Designing a nanobody against RimM

A largely helical protein surface poses a mixed chemical problem: leucines and methionines lie beside glutamines, glutamates and lysines, so a binder must cover hydrocarbon without stranding polar groups. Our target, the 16S rRNA processing protein RimM from Bacillota, offers such a surface, bordered by strands. All structures here are computed, and the effects on binding are estimates that no experiment has tested.

The target sequence is: MDKITIIRRIKVKAIVTERLKQELVQQIQEGIKKMEMELSFLEQRNKKALTELTLKASPQVQAVREQFEWEKKKREEGKATLLEQLKKINVLEEGQEVLQGEVEGPVEIKLGDSWDGVLDKEIVIKDGVVVNIR

The starting nanobody is: QVQLQESGGGLVQAGGSLRLSCAVSGITLSDYAMYWYRQAPGKQRELVAIILLYDYTIYADSAKGRFTISRDNTKNTVYLQMDNLKPEDTAVYYCNAFRRSASYWGQGTQVTVSS

Predicted complex (target, then binder):
Amino acid sequence: MDKITIIRRIKVKAIVTERLKQELVQQIQEGIKKMEMELSFLEQRNKKALTELTLKASPQVQAVREQFEWEKKKREEGKATLLEQLKKINVLEEGQEVLQGEVEGPVEIKLGDSWDGVLDKEIVIKDGVVVNIR
Amino acid sequence: QVQLQESGGGLVQAGGSLRLSCAVSGITLSDYAMYWYRQAPGKQRELVAIILLYDYTIYADSAKGRFTISRDNTKNTVYLQMDNLKPEDTAVYYCNAFRRSASYWGQGTQVTVSS
Repeated sequence: MDKITIIRRIKVKAIVTERLKQELVQQIQEGIKKMEMELSFLEQRNKKALTELTLKASPQVQAVREQFEWEKKKREEGKATLLEQLKKINVLEEGQEVLQGEVEGPVEIKLGDSWDGVLDKEIVIKDGVVVNIR
Repeated sequence: QVQLQESGGGLVQAGGSLRLSCAVSGITLSDYAMYWYRQAPGKQRELVAIILLYDYTIYADSAKGRFTISRDNTKNTVYLQMDNLKPEDTAVYYCNAFRRSASYWGQGTQVTVSS
């Protein structure tokens, strides 16, 4: 017996390209829209609640206002964090490899194989196409 | 049917650590932006961390340097490693999968940090 097959987790890496950067930009833009919708919903609810408390002359009006300003601030900080990331994506170095994930599959081991080559096997993709198996 | 199930919460002393898990079924995890949010008592949910395509990570200021988001696509699971926990971190933690207006939420896991 001069060969055996084992099951390994194989890393999948993606080459940084303009298309990859645009996919990240799209996800961030979707996240910004998500934050804007959440903020708008919170602002409508908070306005209704504060109006009701003010009409009742509630002693809690100021504390509730401060809580709502905190919530608004946190959502705005989340949105600002995402906007800042758009700039960082533009400076990702094209051609470098980034980990995309792993797949699990059979790997054949034969006499003479490099053990590190078996353990460190990788699949490299570029814009959806396998361009290297190493 | 899409399901997100958080686990790993509990009671921990200030300065301690917890690792949260979000097991996902019904979607391919690598296709989605994955979010962790938290909701403290009496407050609305706030962003904690995001992991995007290609494991690109983004952190809210409150989480930077203490929390780490990661995922294992072979187990379809997202993680939040929380270190140096403070009483202010006490909240229900939610995972959320988001793509193209589709949004899926878990039920949350309670984290309580005592002084």

Numbering runs sequentially along each chain and follows no antibody scheme. Each candidate is made from the parent sequence, meaning the best design so far. Changes are always in the binder, and the residues they touch belong to the target.

1. We begin in CDR2 with Asp55Asn and Tyr56Lys. Asp55 grazes target Leu99 and Gln100, while Tyr56 rests against Leu24, Gln85 and Ile89 and hydrogen-bonds to Gln85. Against the parent sequence, predicted binding is judged better, and both changes are kept. Asn55 hydrogen-bonds to the Gln100 backbone, a plausible source of the gain, while Lys56 retains most of the tyrosine's contacts.

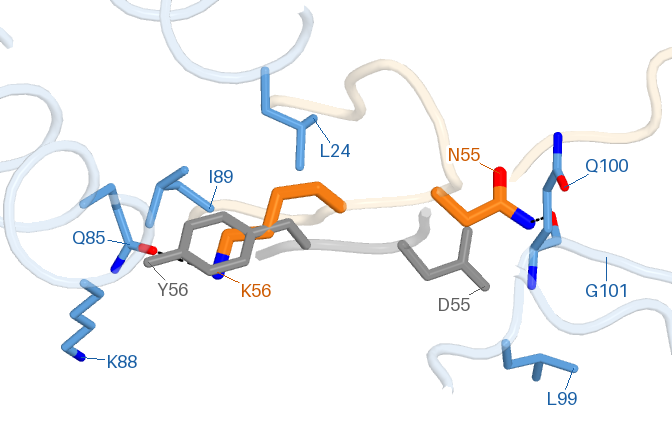
Tyr56Lys and Asp55Asn, with old side chains gray, new ones orange, and target residues including Leu24, Gln85 and Gln100 blue. In every panel, a dashed line is a polar contact in that particular model; the text goes by what most predictions agree on, which may be fewer bonds.

2. Next come Tyr35Phe in CDR1, Tyr59His in CDR2 and Phe98Tyr in CDR3. Tyr35 contacts target Lys34 and Met35, Tyr59 brushes Thr81, and Phe98 covers Glu30, Lys34 and Met37. These changes should make binding much weaker, and they are dropped. The binder cannot be placed reliably, so contacts offer no explanation.

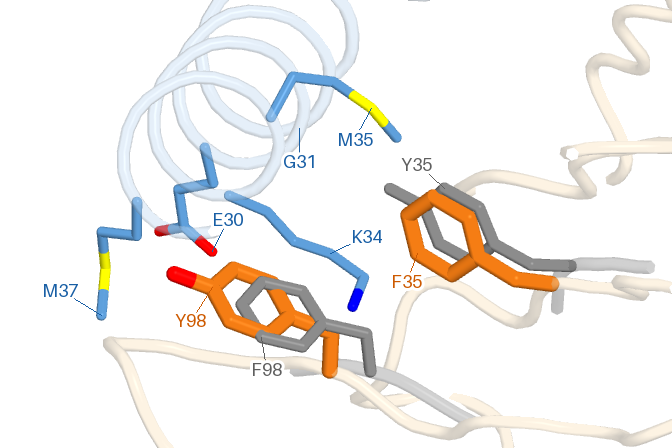
Phe98Tyr and Tyr35Phe near target Glu30, Lys34 and Met35.

3. This candidate carries Tyr35Trp, Asn55Ser and Phe98Glu, replacing both rings on target Lys34 and the amide bonded to Gln100. The predicted outcome is a steep decline, so the parent stands. Ser55 keeps the hydrogen bond and Glu98 forms a salt bridge with Lys34, but binder Ile50 and Tyr54 lose contact with target Leu82 and Leu24, respectively. The ion pair may not repay that lost nonpolar packing.

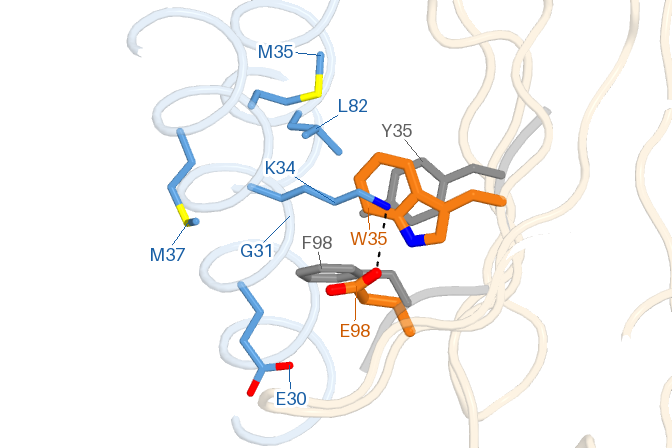
Tyr35Trp and Phe98Glu with target Gly31, Lys34 and Leu82.

4. Now consider Leu53Asn, Lys56Tyr and Ser101Gly. In CDR2, Leu53 touches target Glu23 and Gln27, its backbone bonding to the latter, and Lys56 meets Leu24, Gln85 and Ile89. Ser101 in CDR3 has no steady partner. In modelled binding this is an improvement, and it becomes the parent. Asn53 adds a side-chain hydrogen bond to Gln27, Tyr56 restores packing against Gln85, and binder Asp72 pairs with target Arg9. Any of these could contribute.

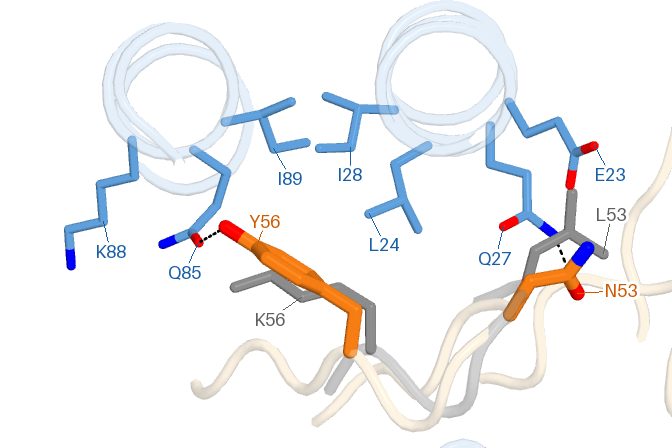
Lys56Tyr and Leu53Asn beside target Leu24, Gln27 and Gln85.

5. Tyr35Leu, Asn53Gln and Ile58Gln alter the ring on target Lys34, the amide bonded to Gln27, and a CDR2 side chain lying against Ile28 and Gln85. Computed binding is judged far worse than the parent's, and the candidate is discarded. No dependable structure emerges to show why.

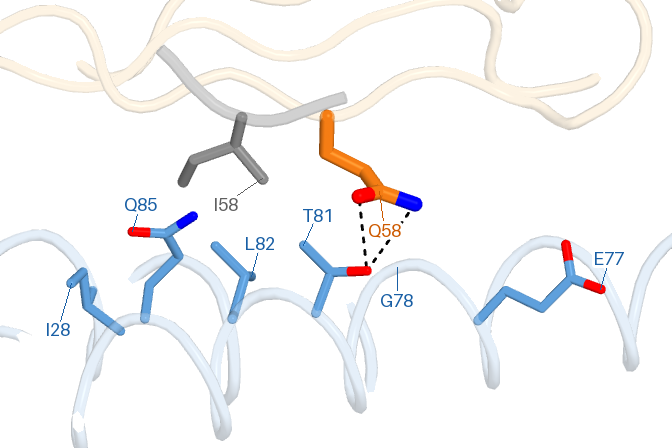
Ile58Gln near target Ile28, Leu82 and Gln85.

6. The changes here are Tyr54Phe, Tyr56Phe and Phe98Gln. Tyr54 in CDR2 sits among target Ala14, Leu20, Leu24 and Gln100 and hydrogen-bonds to Glu23. Tyr56 bonds to Gln85, and Phe98 covers Glu30 and Lys34. Binding is expected to be much weaker, so none is kept. Both hydrogen bonds vanish with the hydroxyls, and Gln98 touches only Lys34. Binder Tyr35 and Tyr37 also release Lys34, suggesting that the loosening spreads.

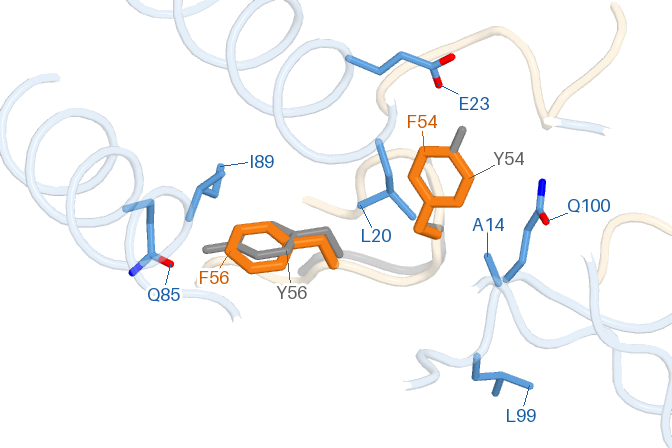
Tyr54Phe and Tyr56Phe with target Leu20, Glu23 and Gln85.

7. Take Tyr35Trp, Asn55Asp and Ile58His. Tyr35 leans on target Lys34, Asn55 now only skims Leu99 to Gly101, and Ile58 meets Ile28 and Gln85. The modelled outcome is a large decline, leaving the parent in place. Trp35 reaches Gly31 and Met35, Asp55 makes backbone bonds with Leu99 and Gln100, and His58 moves to Thr81. However, binder Leu47 and Leu52 lose target Met35 and Leu24, which may outweigh the additions.

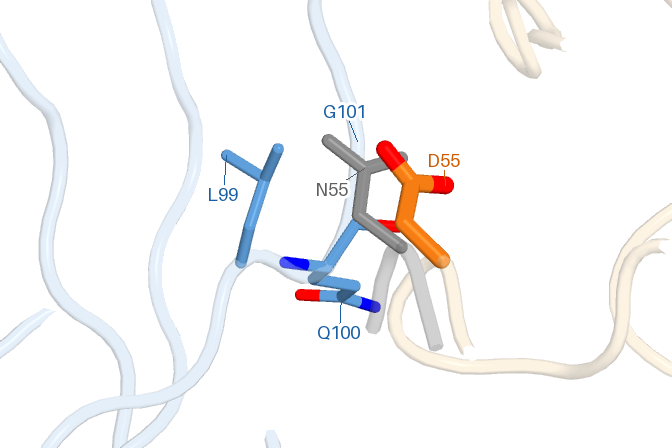
Asn55Asp beside target Leu99, Gln100 and Gly101.

8. Asn53Ser, Tyr54Phe and Tyr56Phe replace the side chains that hydrogen-bond to target Gln27, Glu23 and Gln85, respectively. In predicted binding this is a step backward, and it is set aside. Ser53 still bonds to Gln27, and Phe56 reaches Leu92 and Val98. The likely costs are the lost hydroxyl bonds and Phe54's withdrawal from Ala14 and Gln100.

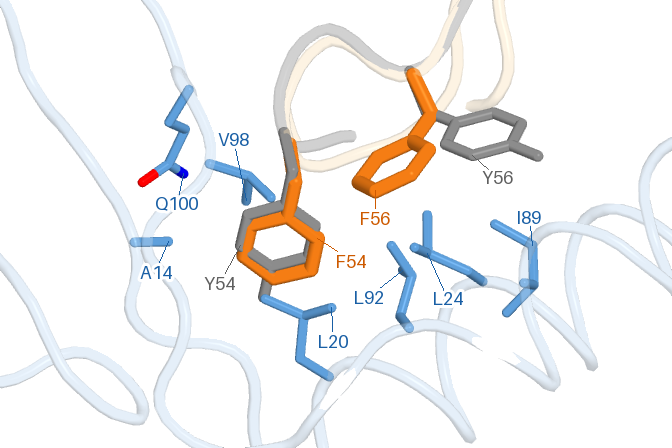
Tyr54Phe and Tyr56Phe among target Leu20, Leu24, Leu92 and Val98.

9. Tyr59Leu and Phe98Ile exchange rings for branched chains, where Tyr59 grazes target Thr81 and Phe98 covers Glu30 and Lys34. Predicted binding is judged about equivalent, and the parent stays. Leu59 remains peripheral and Ile98 keeps only Lys34, which binder Tyr35 and Tyr37 no longer contact. Neither replaced ring seems essential, though the contacts do not explain why these losses cost so little.

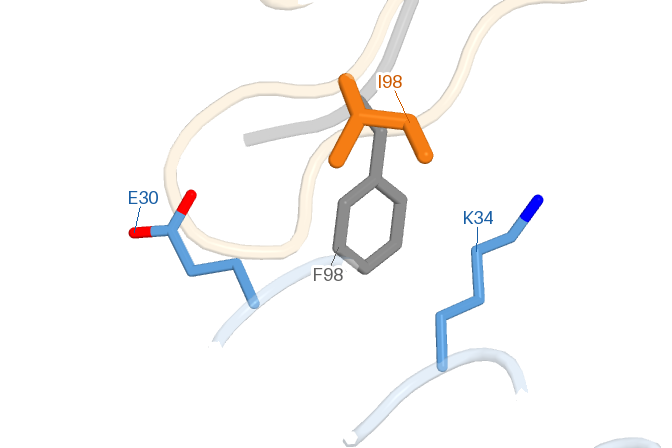
Phe98Ile with target Glu30 and Lys34.

10. We turn to Tyr56Asp and Arg100Lys. Tyr56 lies against target Leu24, Gln85 and Ile89, and the backbone of Arg100 in CDR3 bonds to Glu30. The pair should weaken binding greatly and is rejected. The modelled arrangement is uncertain, but a short carboxylate would plausibly be costly to strip of water beside leucine and isoleucine.

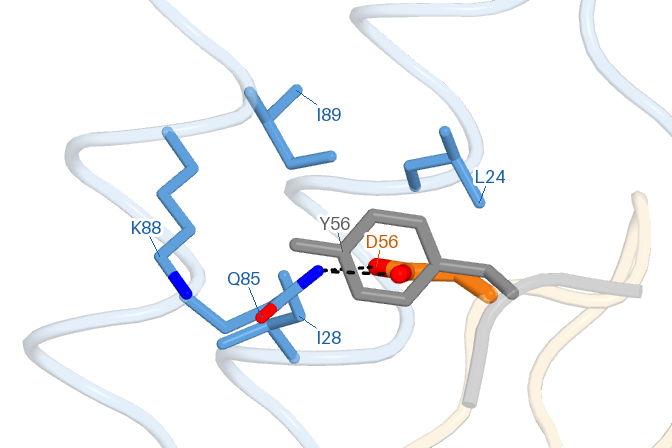
Tyr56Asp near target Leu24, Gln85 and Ile89.

11. This candidate combines Tyr32Asn, Tyr56Lys and Ile58Leu. Tyr32 in CDR1 brushes target Gln27, Tyr56 spans Leu24, Gln85 and Ile89, and Ile58 meets Ile28 and Gln85. The computed outcome is a sharp decline, and nothing carries forward. Lys56 misses Ile89, Leu58 trades Ile28 for Thr81 and Leu82, and framework contacts are lost. Since Lys56 was part of an earlier gain, its value may depend on its neighbours.

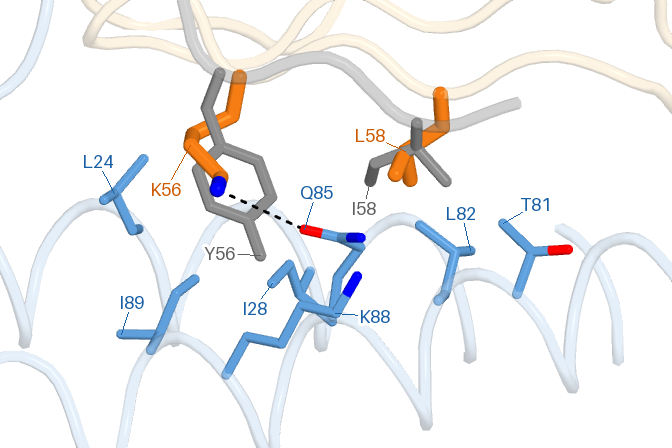
Tyr56Lys and Ile58Leu with target Leu24, Ile28, Leu82 and Gln85.

12. Asn55Lys, Tyr56Gln and Ile58Val all fall in CDR2, where the old residues skim target Gln100 and cover Leu24, Ile28, Gln85 and Ile89. For predicted binding this is a long step backward, and the parent is retained. Smaller side chains at 56 and 58 might cover less hydrocarbon, but there is no trustworthy structure to check.

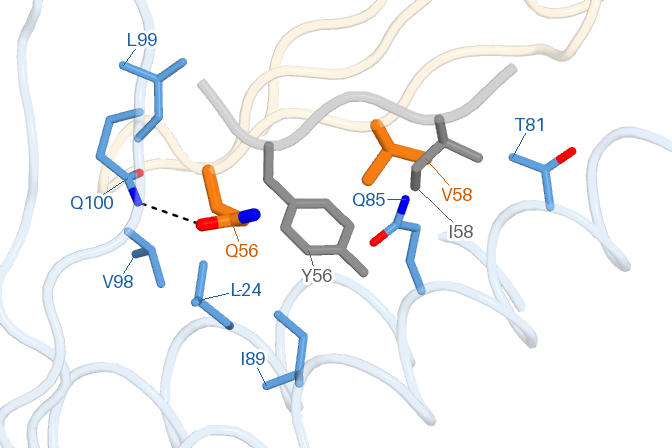
Tyr56Gln and Ile58Val near target Leu24, Gln85 and Ile89.

13. Next are Tyr54Ser, Tyr56Phe and Gly101Ser. Tyr54 occupies the patch around target Leu20, Leu24 and Gln100, Tyr56 bonds to Gln85, and Gly101 has no steady contact. Modelled binding is judged better, and all three changes are adopted. The binder shifts: Ser54 hydrogen-bonds to Gln27, Phe56 settles against Leu20, Leu24, Val98 and Gln100, and Ser101 grazes Met37. Binder Arg19 gains a salt bridge to target Glu104. Shrinking residue 54 may let the ring at 56 take over the vacated patch.

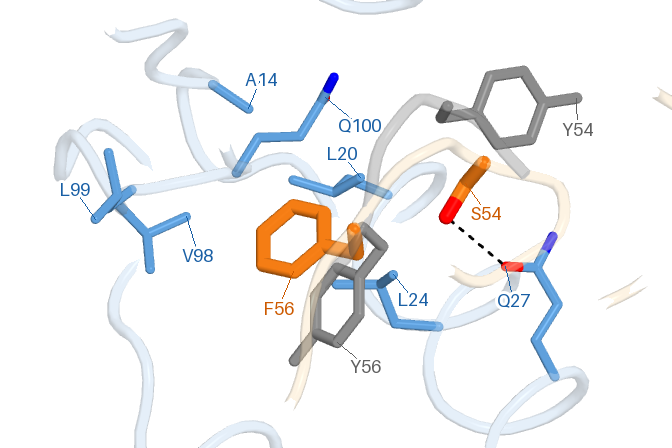
Tyr56Phe and Tyr54Ser with target Leu20, Leu24, Gln27 and Val98, the old binder overlaid on the new pose.

14. Tyr35Phe and Asn53Arg change the ring against target Lys34 and Met35 and the amide resting on Gln27. They should leave binding much the same, and the parent is unchanged. Phe35 keeps both contacts, so the hydroxyl appears dispensable. Arg53 forms a salt bridge with Glu30, but binder Arg100 loses its bond to that residue, perhaps cancelling the benefit.

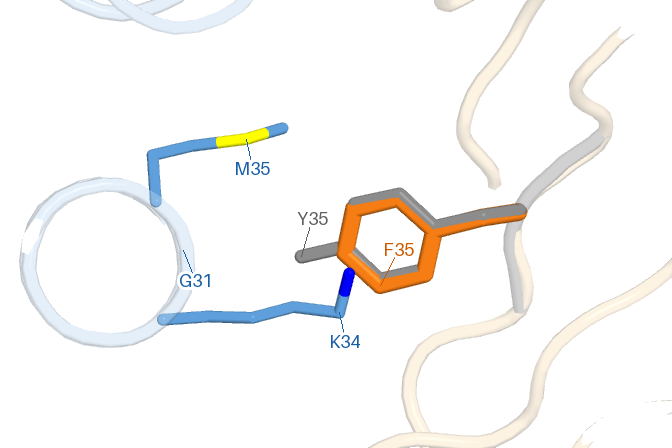
Tyr35Phe beside target Gly31, Lys34 and Met35.

15. Consider Asn53Ala, Ser54Tyr and Asn55Asp, where Asn53 and Ser54 engage target Gln27 and Asn55 lightly touches Gln100. The predicted outcome is a large decline, and the changes are dropped. Ala53 bonds to Gln27 through its backbone and Tyr54 returns to Leu20 and Glu23, but the salt bridge to Glu104 disappears. The restored ring may compete with binder Phe56 for space.

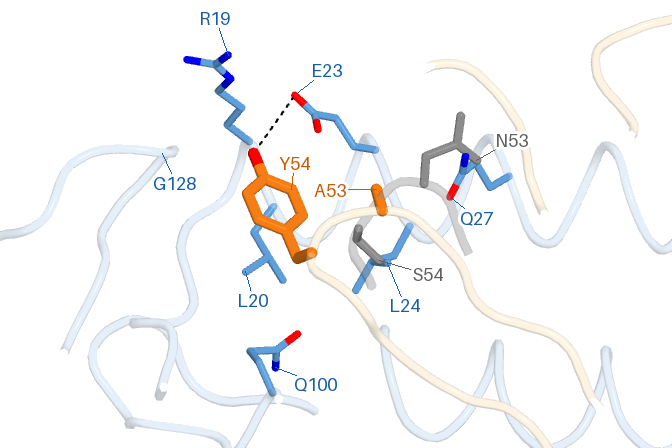
Ser54Tyr and Asn53Ala with target Leu20, Glu23 and Gln27, the old binder overlaid on the new pose.

16. Tyr35Glu, Ile50Leu and Tyr59Trp replace the ring on target Lys34 and Met35, a CDR2 contact with Leu82, and a glancing contact with Thr81. In computed binding this is a major step backward, and the parent remains. Without a reliable placement of the binder, the cause is unresolved.

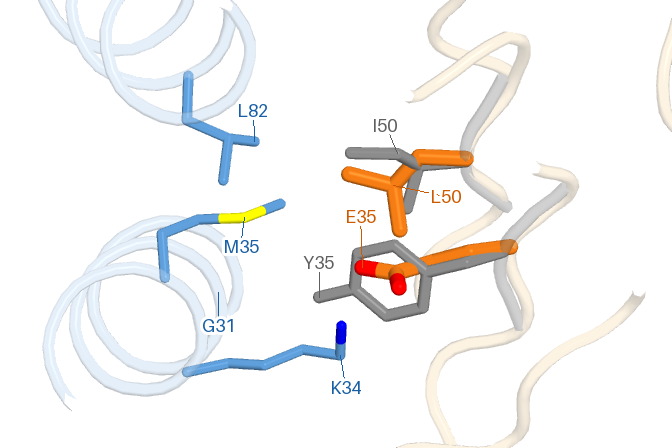
Tyr35Glu and Ile50Leu near target Lys34, Met35 and Leu82, the variant overlaid on the earlier design's pose.

The best design is candidate 13, which is predicted to bind far better than the start and has a confidently modelled interface. Its net changes are Leu53Asn, Tyr54Ser, Asp55Asn and Tyr56Phe.

Its sequence is: QVQLQESGGGLVQAGGSLRLSCAVSGITLSDYAMYWYRQAPGKQRELVAIILNSNFTIYADSAKGRFTISRDNTKNTVYLQMDNLKPEDTAVYYCNAFRRSASYWGQGTQVTVSS

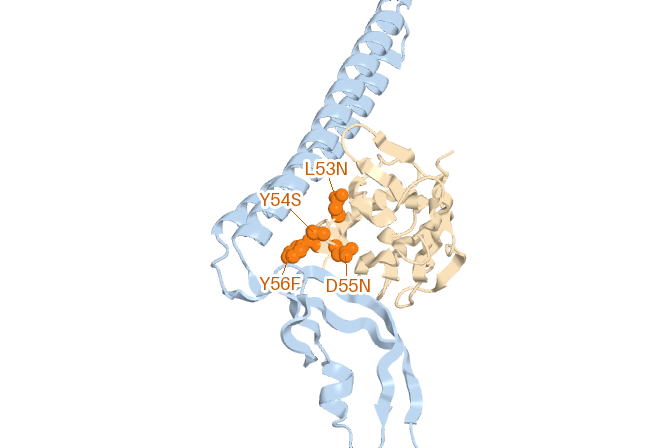
The final complex, with the target pale blue, the binder pale orange, and side chains that differ from the start as orange spheres.

What does this target want? The predictions favor a CDR2 with neutral polar side chains at 53 to 55, near target Gln27 and Gln100, followed by a ring at 56 against Leu20, Leu24 and Val98. Positions 54 and 56 are best chosen together, since Phe56 accompanies a gain beside serine and losses beside another ring. Binder Ile50 and Ile58 cover target Leu82 and Gln85 and are worth keeping.

Around target Lys34, the predictions favor tyrosine or phenylalanine at binder position 35 and a nonpolar side chain, phenylalanine or isoleucine, at 98. Binder Tyr37 and Asn96 supply hydrogen bonds there, although neither is varied.

They disfavor replacing Ile58, returning aspartate to 55, putting aspartate or glutamine at 56, making 98 polar, or placing tryptophan, leucine or glutamate at 35. Each warning comes from combined changes, so none is isolated. Salt bridges introduced at 53 and 98 come with lost contacts elsewhere and no predicted gain, a reminder to judge each new contact by what happens to the whole interface.